A helical surface that mixes hydrophobic side chains with arginine and lysine poses a double problem: a binder must cover the nonpolar patches while accommodating the charges beside them. The site considered here was such a surface, on a VapC family toxin of a type II toxin-antitoxin system from an unclassified Bifidobacterium. The binder was a 114-residue nanobody.

Target sequence: MIILDTNVVSETFKEDPDSHVAQWLKKQQPSSLRLCSITVAELLYGLRLMPEGRKKRDLSILITRTLLKYNGRTLSFDAASANNYAAIASQRKRAGHNVSIFDTQIAGIAAANHCSIATRNTKDFEDSGLDIINPWEYEG

Starting nanobody: QVQLVETGGGLVQPGGSLRLSCTASGFTVRFNILTWYRQAPGKQRELVAVIYGDIDLTNYTDSVRGRFTISRDNTKNMVYLQMNSLKPEDTAVYYCNVLFVNSWGQGTQVTVSS

In silico complex, binder last:
Amino acid sequence: MIILDTNVVSETFKEDPDSHVAQWLKKQQPSSLRLCSITVAELLYGLRLMPEGRKKRDLSILITRTLLKYNGRTLSFDAASANNYAAIASQRKRAGHNVSIFDTQIAGIAAANHCSIATRNTKDFEDSGLDIINPWEYEG
Amino acid sequence: QVQLVETGGGLVQPGGSLRLSCTASGFTVRFNILTWYRQAPGKQRELVAVIYGDIDLTNYTDSVRGRFTISRDNTKNMVYLQMNSLKPEDTAVYYCNVLFVNSWGQGTQVTVSS
């Protein structure tokens, strides 16, 4: 199972998505892909901050369709995720990394659910003990 | 437990109007994102409209834009779909739902007779 980070999901909303990301997504079985609650929060919060207009309205239907597609396959930040968050955050801090709350919450969810993470920003998950995939580097 | 009850369907001539209602229980419309779907015979459910309970944000699939209006009454905990200029291709069972809720009501049949 693979959690799609917010940047992977947002790429699919673009008029001209990166071709490597598009090819990588086509290769995946849809049932193996997951969202997490952190990505839901980021997308819906970002939408609410947009100026009123057609761009906001059009993005809202794209976001809503995506979130509906992943209904039943969106993972929560629960107590097991919080335990893994604390372990990963402490390990990365001891290794000299900056610890982002949001990225570490995603990592905690991934660890609790035995998932890989697909992201553009692989450095944000260095020394997490997780398998990290960069779809922008996919060579198909 | 979340429950959704759709009403207001019926038989109407092309060019006619109907107003669908959705009564929601087990959650609050204000805190949720509400949707209308439709399913024609032999087809998959398709998204028709979306409304946010907390802000003035709505959108529609292209085939209904300008003809259908989604609205809400947060005090009655209800969502509506006003359907104008109905066409035979609008014939379907219409469902309301809530984002991240994985349960469906019985829907309400809309038939646009030719």

Residues are numbered sequentially along each chain, not by an antibody scheme. All structures and binding changes came from computational prediction, and none was measured. At the start, the nanobody's CDR2 loop lay along the target helices from L44 to T64, while CDR3 reached target V40, L67, L68 and N71. Each variant was built from the current lead and compared with it.

## Variant 1: N59D

In CDR2, N59 hydrogen-bonded to the backbone of target R57 and rested against that residue and target I61. The mutation N59D was predicted to improve binding, and this variant became the current lead.

The nanobody shifted, and D59 formed a salt bridge with target R65. The added negative charge probably suited this basic region, particularly as the nanobody's own R65 now lay close to the target's R65.

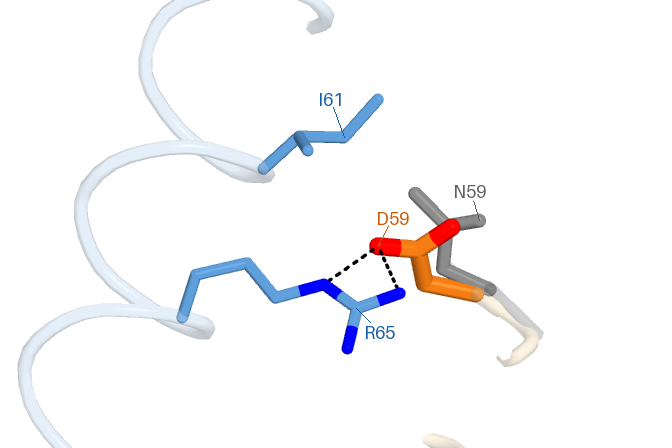
N59D near target I61 and R65, with the earlier binder superimposed on the new pose, the old side chain gray, the new one orange and target residues blue. Only one of the repeated predictions is pictured each time, with dashes for its possible hydrogen bonds; the description keeps to bonds found in a majority of the models.

## Variant 2: V50A, L57M, F100Y

In CDR2, V50 touched target T64 and L68, and L57 touched target S60. In CDR3, F100 lay against target V40, L67, N71 and T74. Together, V50A, L57M and F100Y were predicted to be harmless but no help, and were not kept.

A50 scarcely reached the target, M57 extended to target I61 and T64, and Y100 retained V40 and T74. Lost and added packing may have balanced.

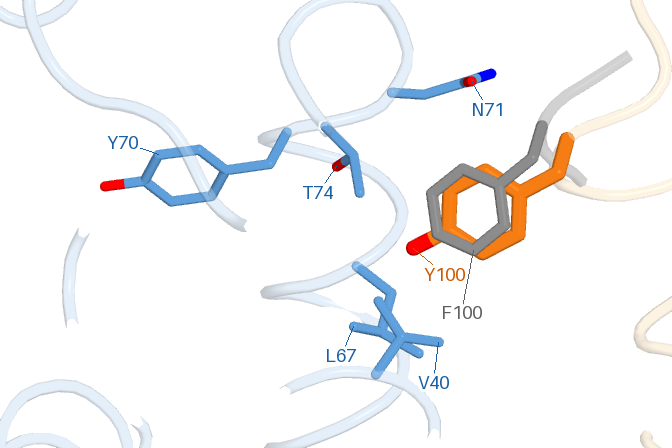
F100Y beside target V40, L67, N71 and T74.

## Variant 3: I33R, D54G, F100L

I33 of CDR1 packed against target L44, D54 of CDR2 formed a salt bridge with target R48, and F100 covered the patch around target V40. Combining I33R, D54G and F100L gave a large predicted loss.

No reliable pose emerged. Placing a charge beside a leucine, removing a salt bridge and giving up an aromatic ring were all plausible costs, but could not be separated.

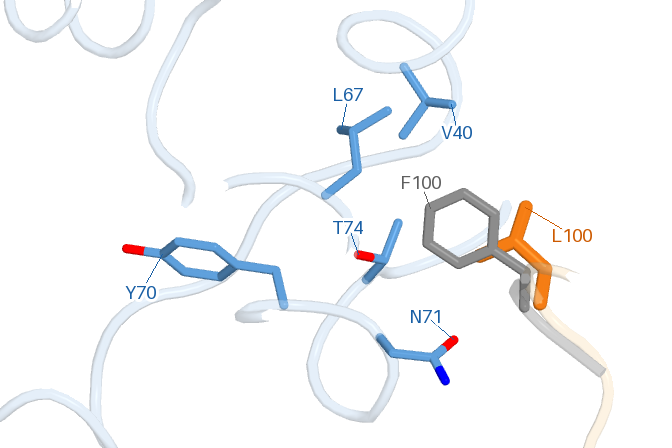
F100L, superimposed on the earlier pose, near target V40, L67, N71 and T74.

## Variant 4: D54L, F100W

D54L replaced the acidic partner of target R48 with a hydrocarbon, while F100W enlarged the ring lying against target V40 and L67. This variant was predicted to bind far worse.

Its position on the target was again uncertain. Leucine could not pair with arginine, and tryptophan may have been too bulky, though either mutation might have caused the loss.

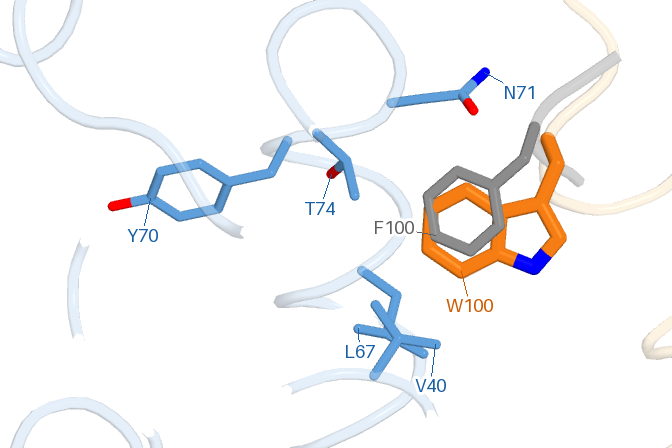
F100W with target V40, L67, N71 and T74.

## Variant 5: V50S, D54N, L99M

V50S altered the valine against target T64 and L68, D54N neutralized the partner of target R48, and L99M changed the CDR3 leucine touching target L67, L68 and N71. The combination was predicted to impair binding severely.

N54 still hydrogen-bonded to target R48, and M99 kept both leucines, but S50 only grazed L68 and nanobody I33 lost target L44. Thinner packing and a hydrogen bond in place of an ion pair may both have contributed.

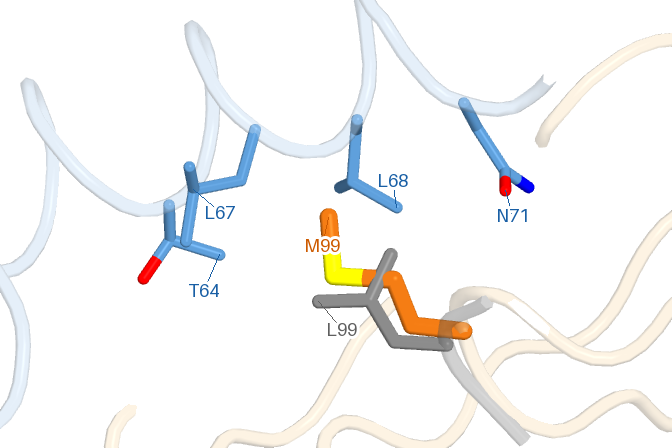
L99M among target T64, L67, L68 and N71.

## Variant 6: Y52I, F100Y

Y52 of CDR2 spanned target L44, L47, R48 and T64, hydrogen-bonding to the last. F100 occupied the patch around target V40, with its backbone bonded to target N71. Y52I with F100Y produced a predicted gain, and both entered the current lead.

I52 touched only target T64, and Y100 only V40 and T74, so their contacts did not explain the gain. Nanobody L57 newly reached target K56 and R57, suggesting that the smaller residue at 52 let CDR2 settle differently. Neither mutation was tested alone.

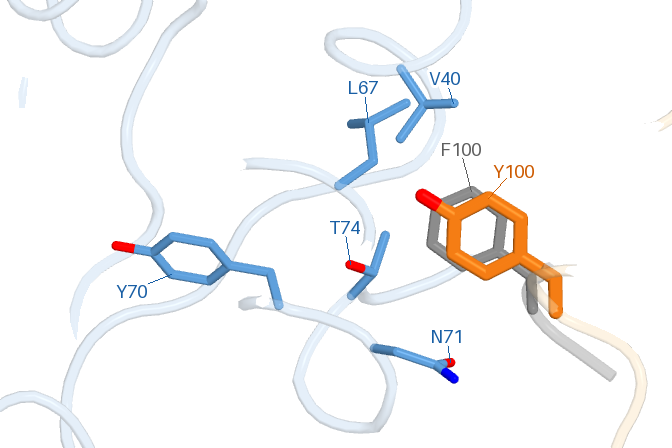
F100Y against target V40 and T74, with L67, Y70 and N71 also drawn.

## Variant 7: L57I

Nanobody L57 now lay along target K56, R57 and S60. Its replacement by isoleucine, L57I, left predicted binding about the same, and the current lead stood.

I57 kept target R57 and S60 but lost K56. Either isomer could apparently cover the hydrocarbon portions of these polar side chains adequately.

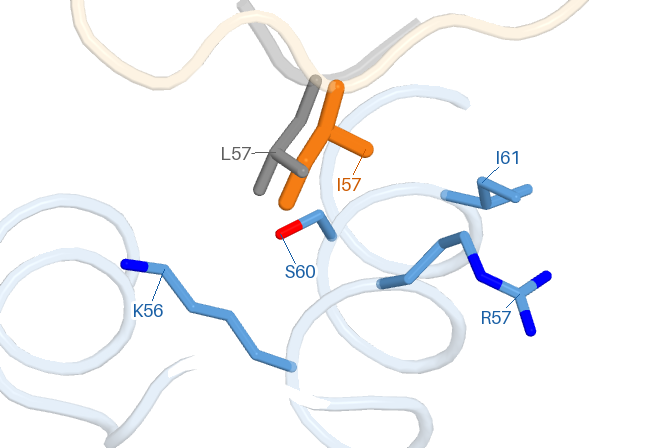
L57I alongside target K56, R57, S60 and I61.

## Variant 8: D56G, L57I, V101Y

L57I, at the contact with target K56, R57 and S60, was joined by D56G in CDR2 and V101Y in CDR3. Neither D56 nor V101 touched the target consistently. The result was a better predicted binder, and all three mutations were carried forward.

I57 packed as in variant 7, while G56 and Y101 made no lasting contact. Because L57I alone had been neutral, the gain probably required at least one of the others. Glycine may have eased the CDR2 turn, but the contacts offered no explanation.

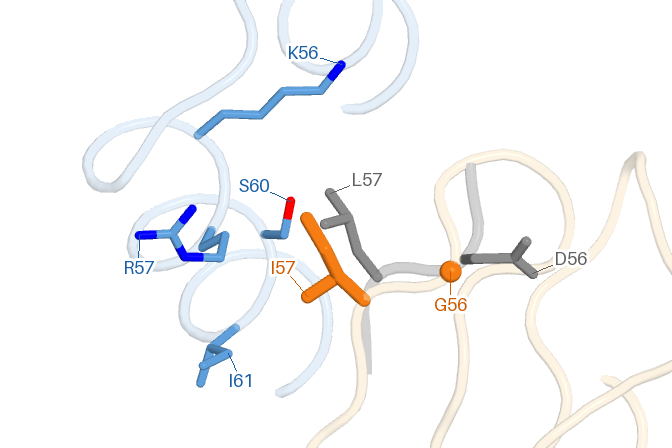
L57I and D56G near target K56, R57, S60 and I61.

## Variant 9: I57D, Y100S

I57 rested on target R57 and S60, and Y100 on target V40 and T74. Substituting small polar residues through I57D and Y100S was predicted to be very harmful.

D57 gained a salt bridge with target K56 and a hydrogen bond to S60, whereas S100 made only a backbone hydrogen bond to target N71. The new polar contacts apparently could not repay the lost packing. An acid near a basic residue did not guarantee a predicted gain.

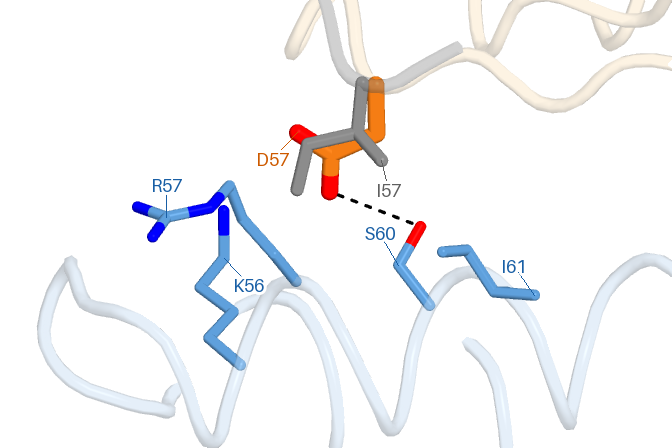
I57D beside target K56, R57, S60 and I61.

## Variant 10: I55G, D59I, L99R

I55 of CDR2 touched target K56, D59 paired with target R65 and touched I61, and L99 lay against target L67 and N71. A large predicted loss followed I55G, D59I and L99R.

The variant could not be placed with confidence. It had lost a packing side chain and an acid while adding a positive charge near hydrophobic residues, any of which might have disrupted the interface.

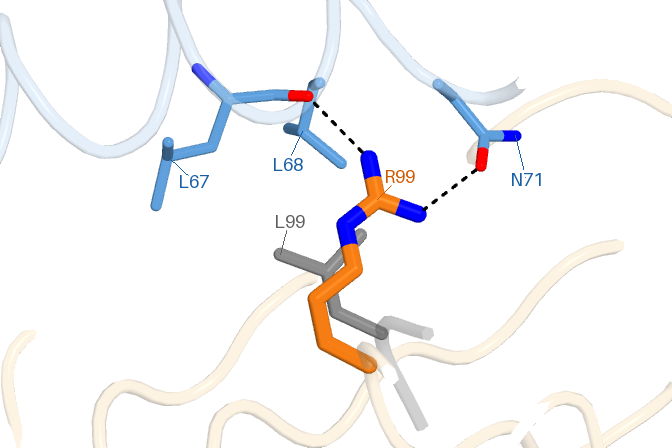
L99R near target L67, L68 and N71.

## Variant 11: I52Y, I57L, D59N

I52 touched target T64, I57 touched target R57 and S60, and D59 bridged to target R65. With the starting residues restored by I52Y, I57L and D59N, the nanobody was predicted to bind much worse.

The pose shifted. Y52 recovered target L44, L47 and R48, L57 reached target L47, and N59 hydrogen-bonded to target S60. The broader packing seemingly did not offset the missing salt bridge, although the tyrosine itself may also have been a liability.

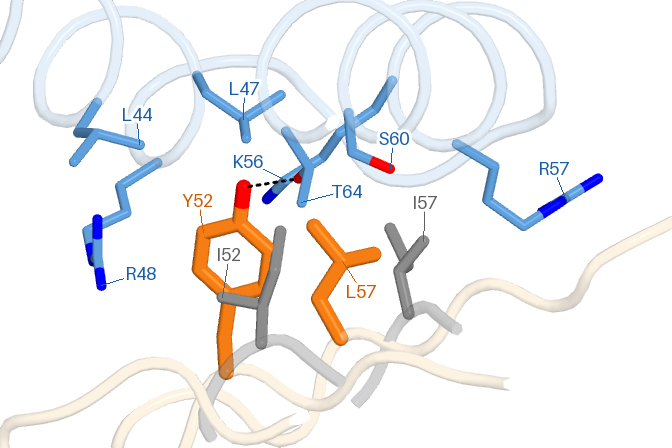
I52Y and I57L with target L44, L47, R48, K56, R57, S60 and T64.

## Variant 12: L99I

L99 packed against target L67 and N71. The single mutation L99I brought no clear predicted change and was not retained.

I99 kept target L67 and exchanged N71 for L68. This hydrophobic patch appeared to accept either branching pattern in a side chain of this size.

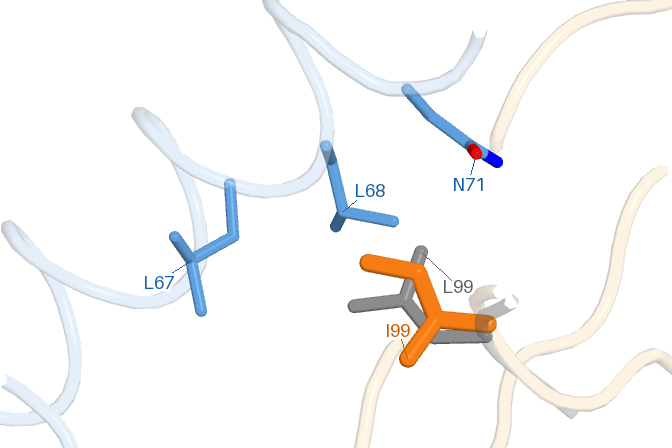
L99I next to target L67, L68 and N71.

## Variant 13: Y100L

The ring of Y100 covered target V40 and T74. Y100L, made alone, was predicted to impair binding.

L100 only brushed target V40 and N71, and nanobody I33 and I52 lost their contacts with target L44 and T64, respectively. Hydrophobicity alone seemed insufficient here, probably because leucine lacked the reach and flat face of the ring.

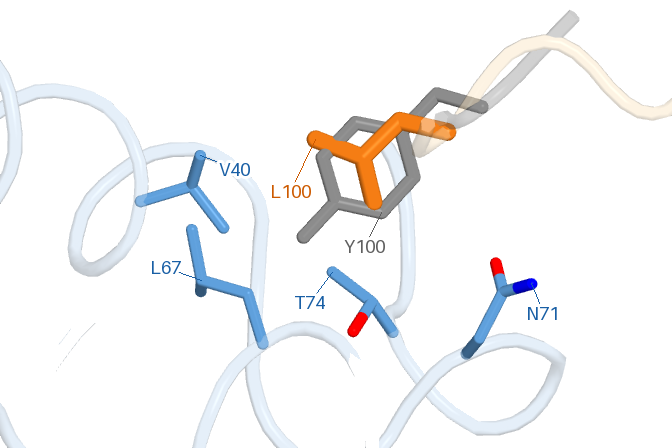
Y100L near target V40, L67, N71 and T74.

## Variant 14: D59N, Y100F

D59N removed the charge paired with target R65, and Y100F removed the hydroxyl from the ring against target V40 and T74. This pair made a poorer predicted binder.

F100 preserved the ring's contacts, while N59 kept target I61 but lost the salt bridge. Given variant 1, the missing charge was the likelier cause, although a role for the hydroxyl was not excluded.

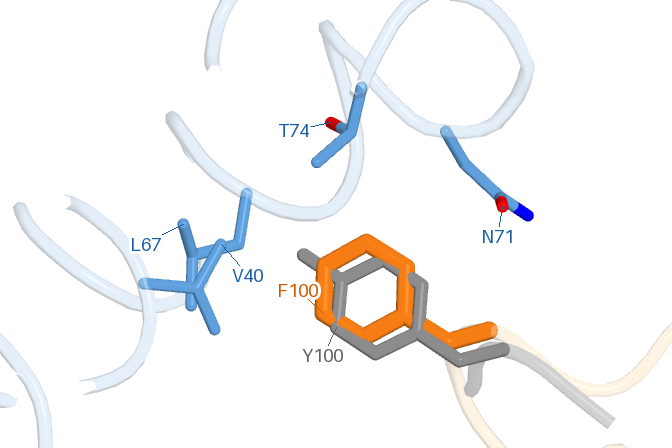
Y100F with target V40, L67, N71 and T74.

## Variant 15: T58W, D59V

T58 of CDR2 made only glancing contact with target I61, while D59 packed against that residue and paired with target R65. T58W and D59V together were predicted to be severely harmful.

W58 merely skimmed target R57. V59 retained target I61 without the salt bridge, and nanobody I52 and I57 lost target T64 and R57, respectively. The added bulk apparently supplied little packing to replace the ion pair.

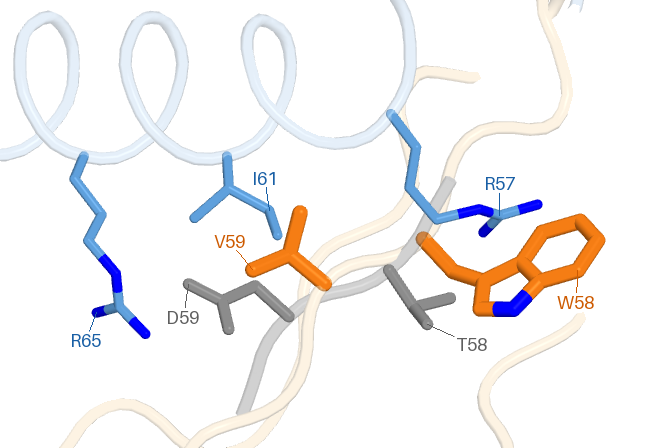
D59V and T58W near target R57, I61 and R65.

## Variant 16: D54Q, D59Y

D54 and D59 formed salt bridges with target R48 and R65, respectively. Neutralizing both through D54Q and D59Y gave a predicted loss.

Q54 hydrogen-bonded to target R48, as did the backbone of nanobody F31 and G53. Y59 packed against target I61, T64 and R65, with hydrogen bonds to T64 and the R65 backbone. This network may have softened the loss, but apparently could not replace the charges.

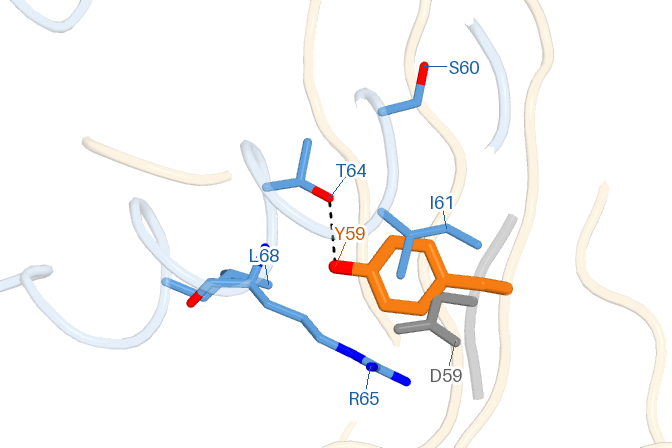
D59Y among target S60, I61, T64, R65 and L68.

## What the predictions favored

Variant 8 was the best design overall, carrying Y52I, D56G, L57I, N59D, F100Y and V101Y. Its interface was modelled with confidence, and it was predicted to bind far better than the starting nanobody.

Final nanobody: QVQLVETGGGLVQPGGSLRLSCTASGFTVRFNILTWYRQAPGKQRELVAVIIGDIGITDYTDSVRGRFTISRDNTKNMVYLQMNSLKPEDTAVYYCNVLYYNSWGQGTQVTVSS

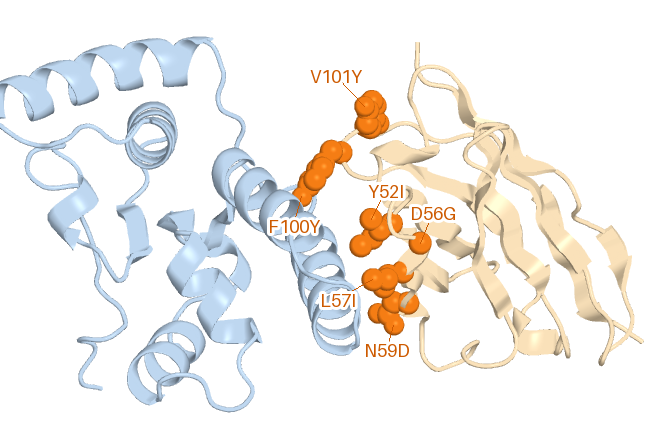
The final complex, with the target pale blue, the binder pale orange and side chains that differ from the start shown as orange spheres.

For this target, the predictions favored acidic residues at nanobody positions 54 and 59, paired with target R48 and R65. The evidence was strongest at 59, since 54 was never changed alone. They also favored a tyrosine-like ring at 100 against target V40 and T74, and leucine or isoleucine at both 99, against target L67, and 57, along target R57 and S60.

Aliphatic side chains at nanobody 33, 47, 50, 52 and 55 completed the modelled interface against target L44, L68, T64 and K56, though their separate contributions were not established. G56 and Y101 were favored only in combination and had no evident contact role.

The predictions argued against neutralizing either aspartate, even with a hydrogen-bonding substitute, and against giving up the ring at 100. Less certainly, they disfavored arginine at the hydrophobic contacts and the exchange of packing side chains for small polar ones.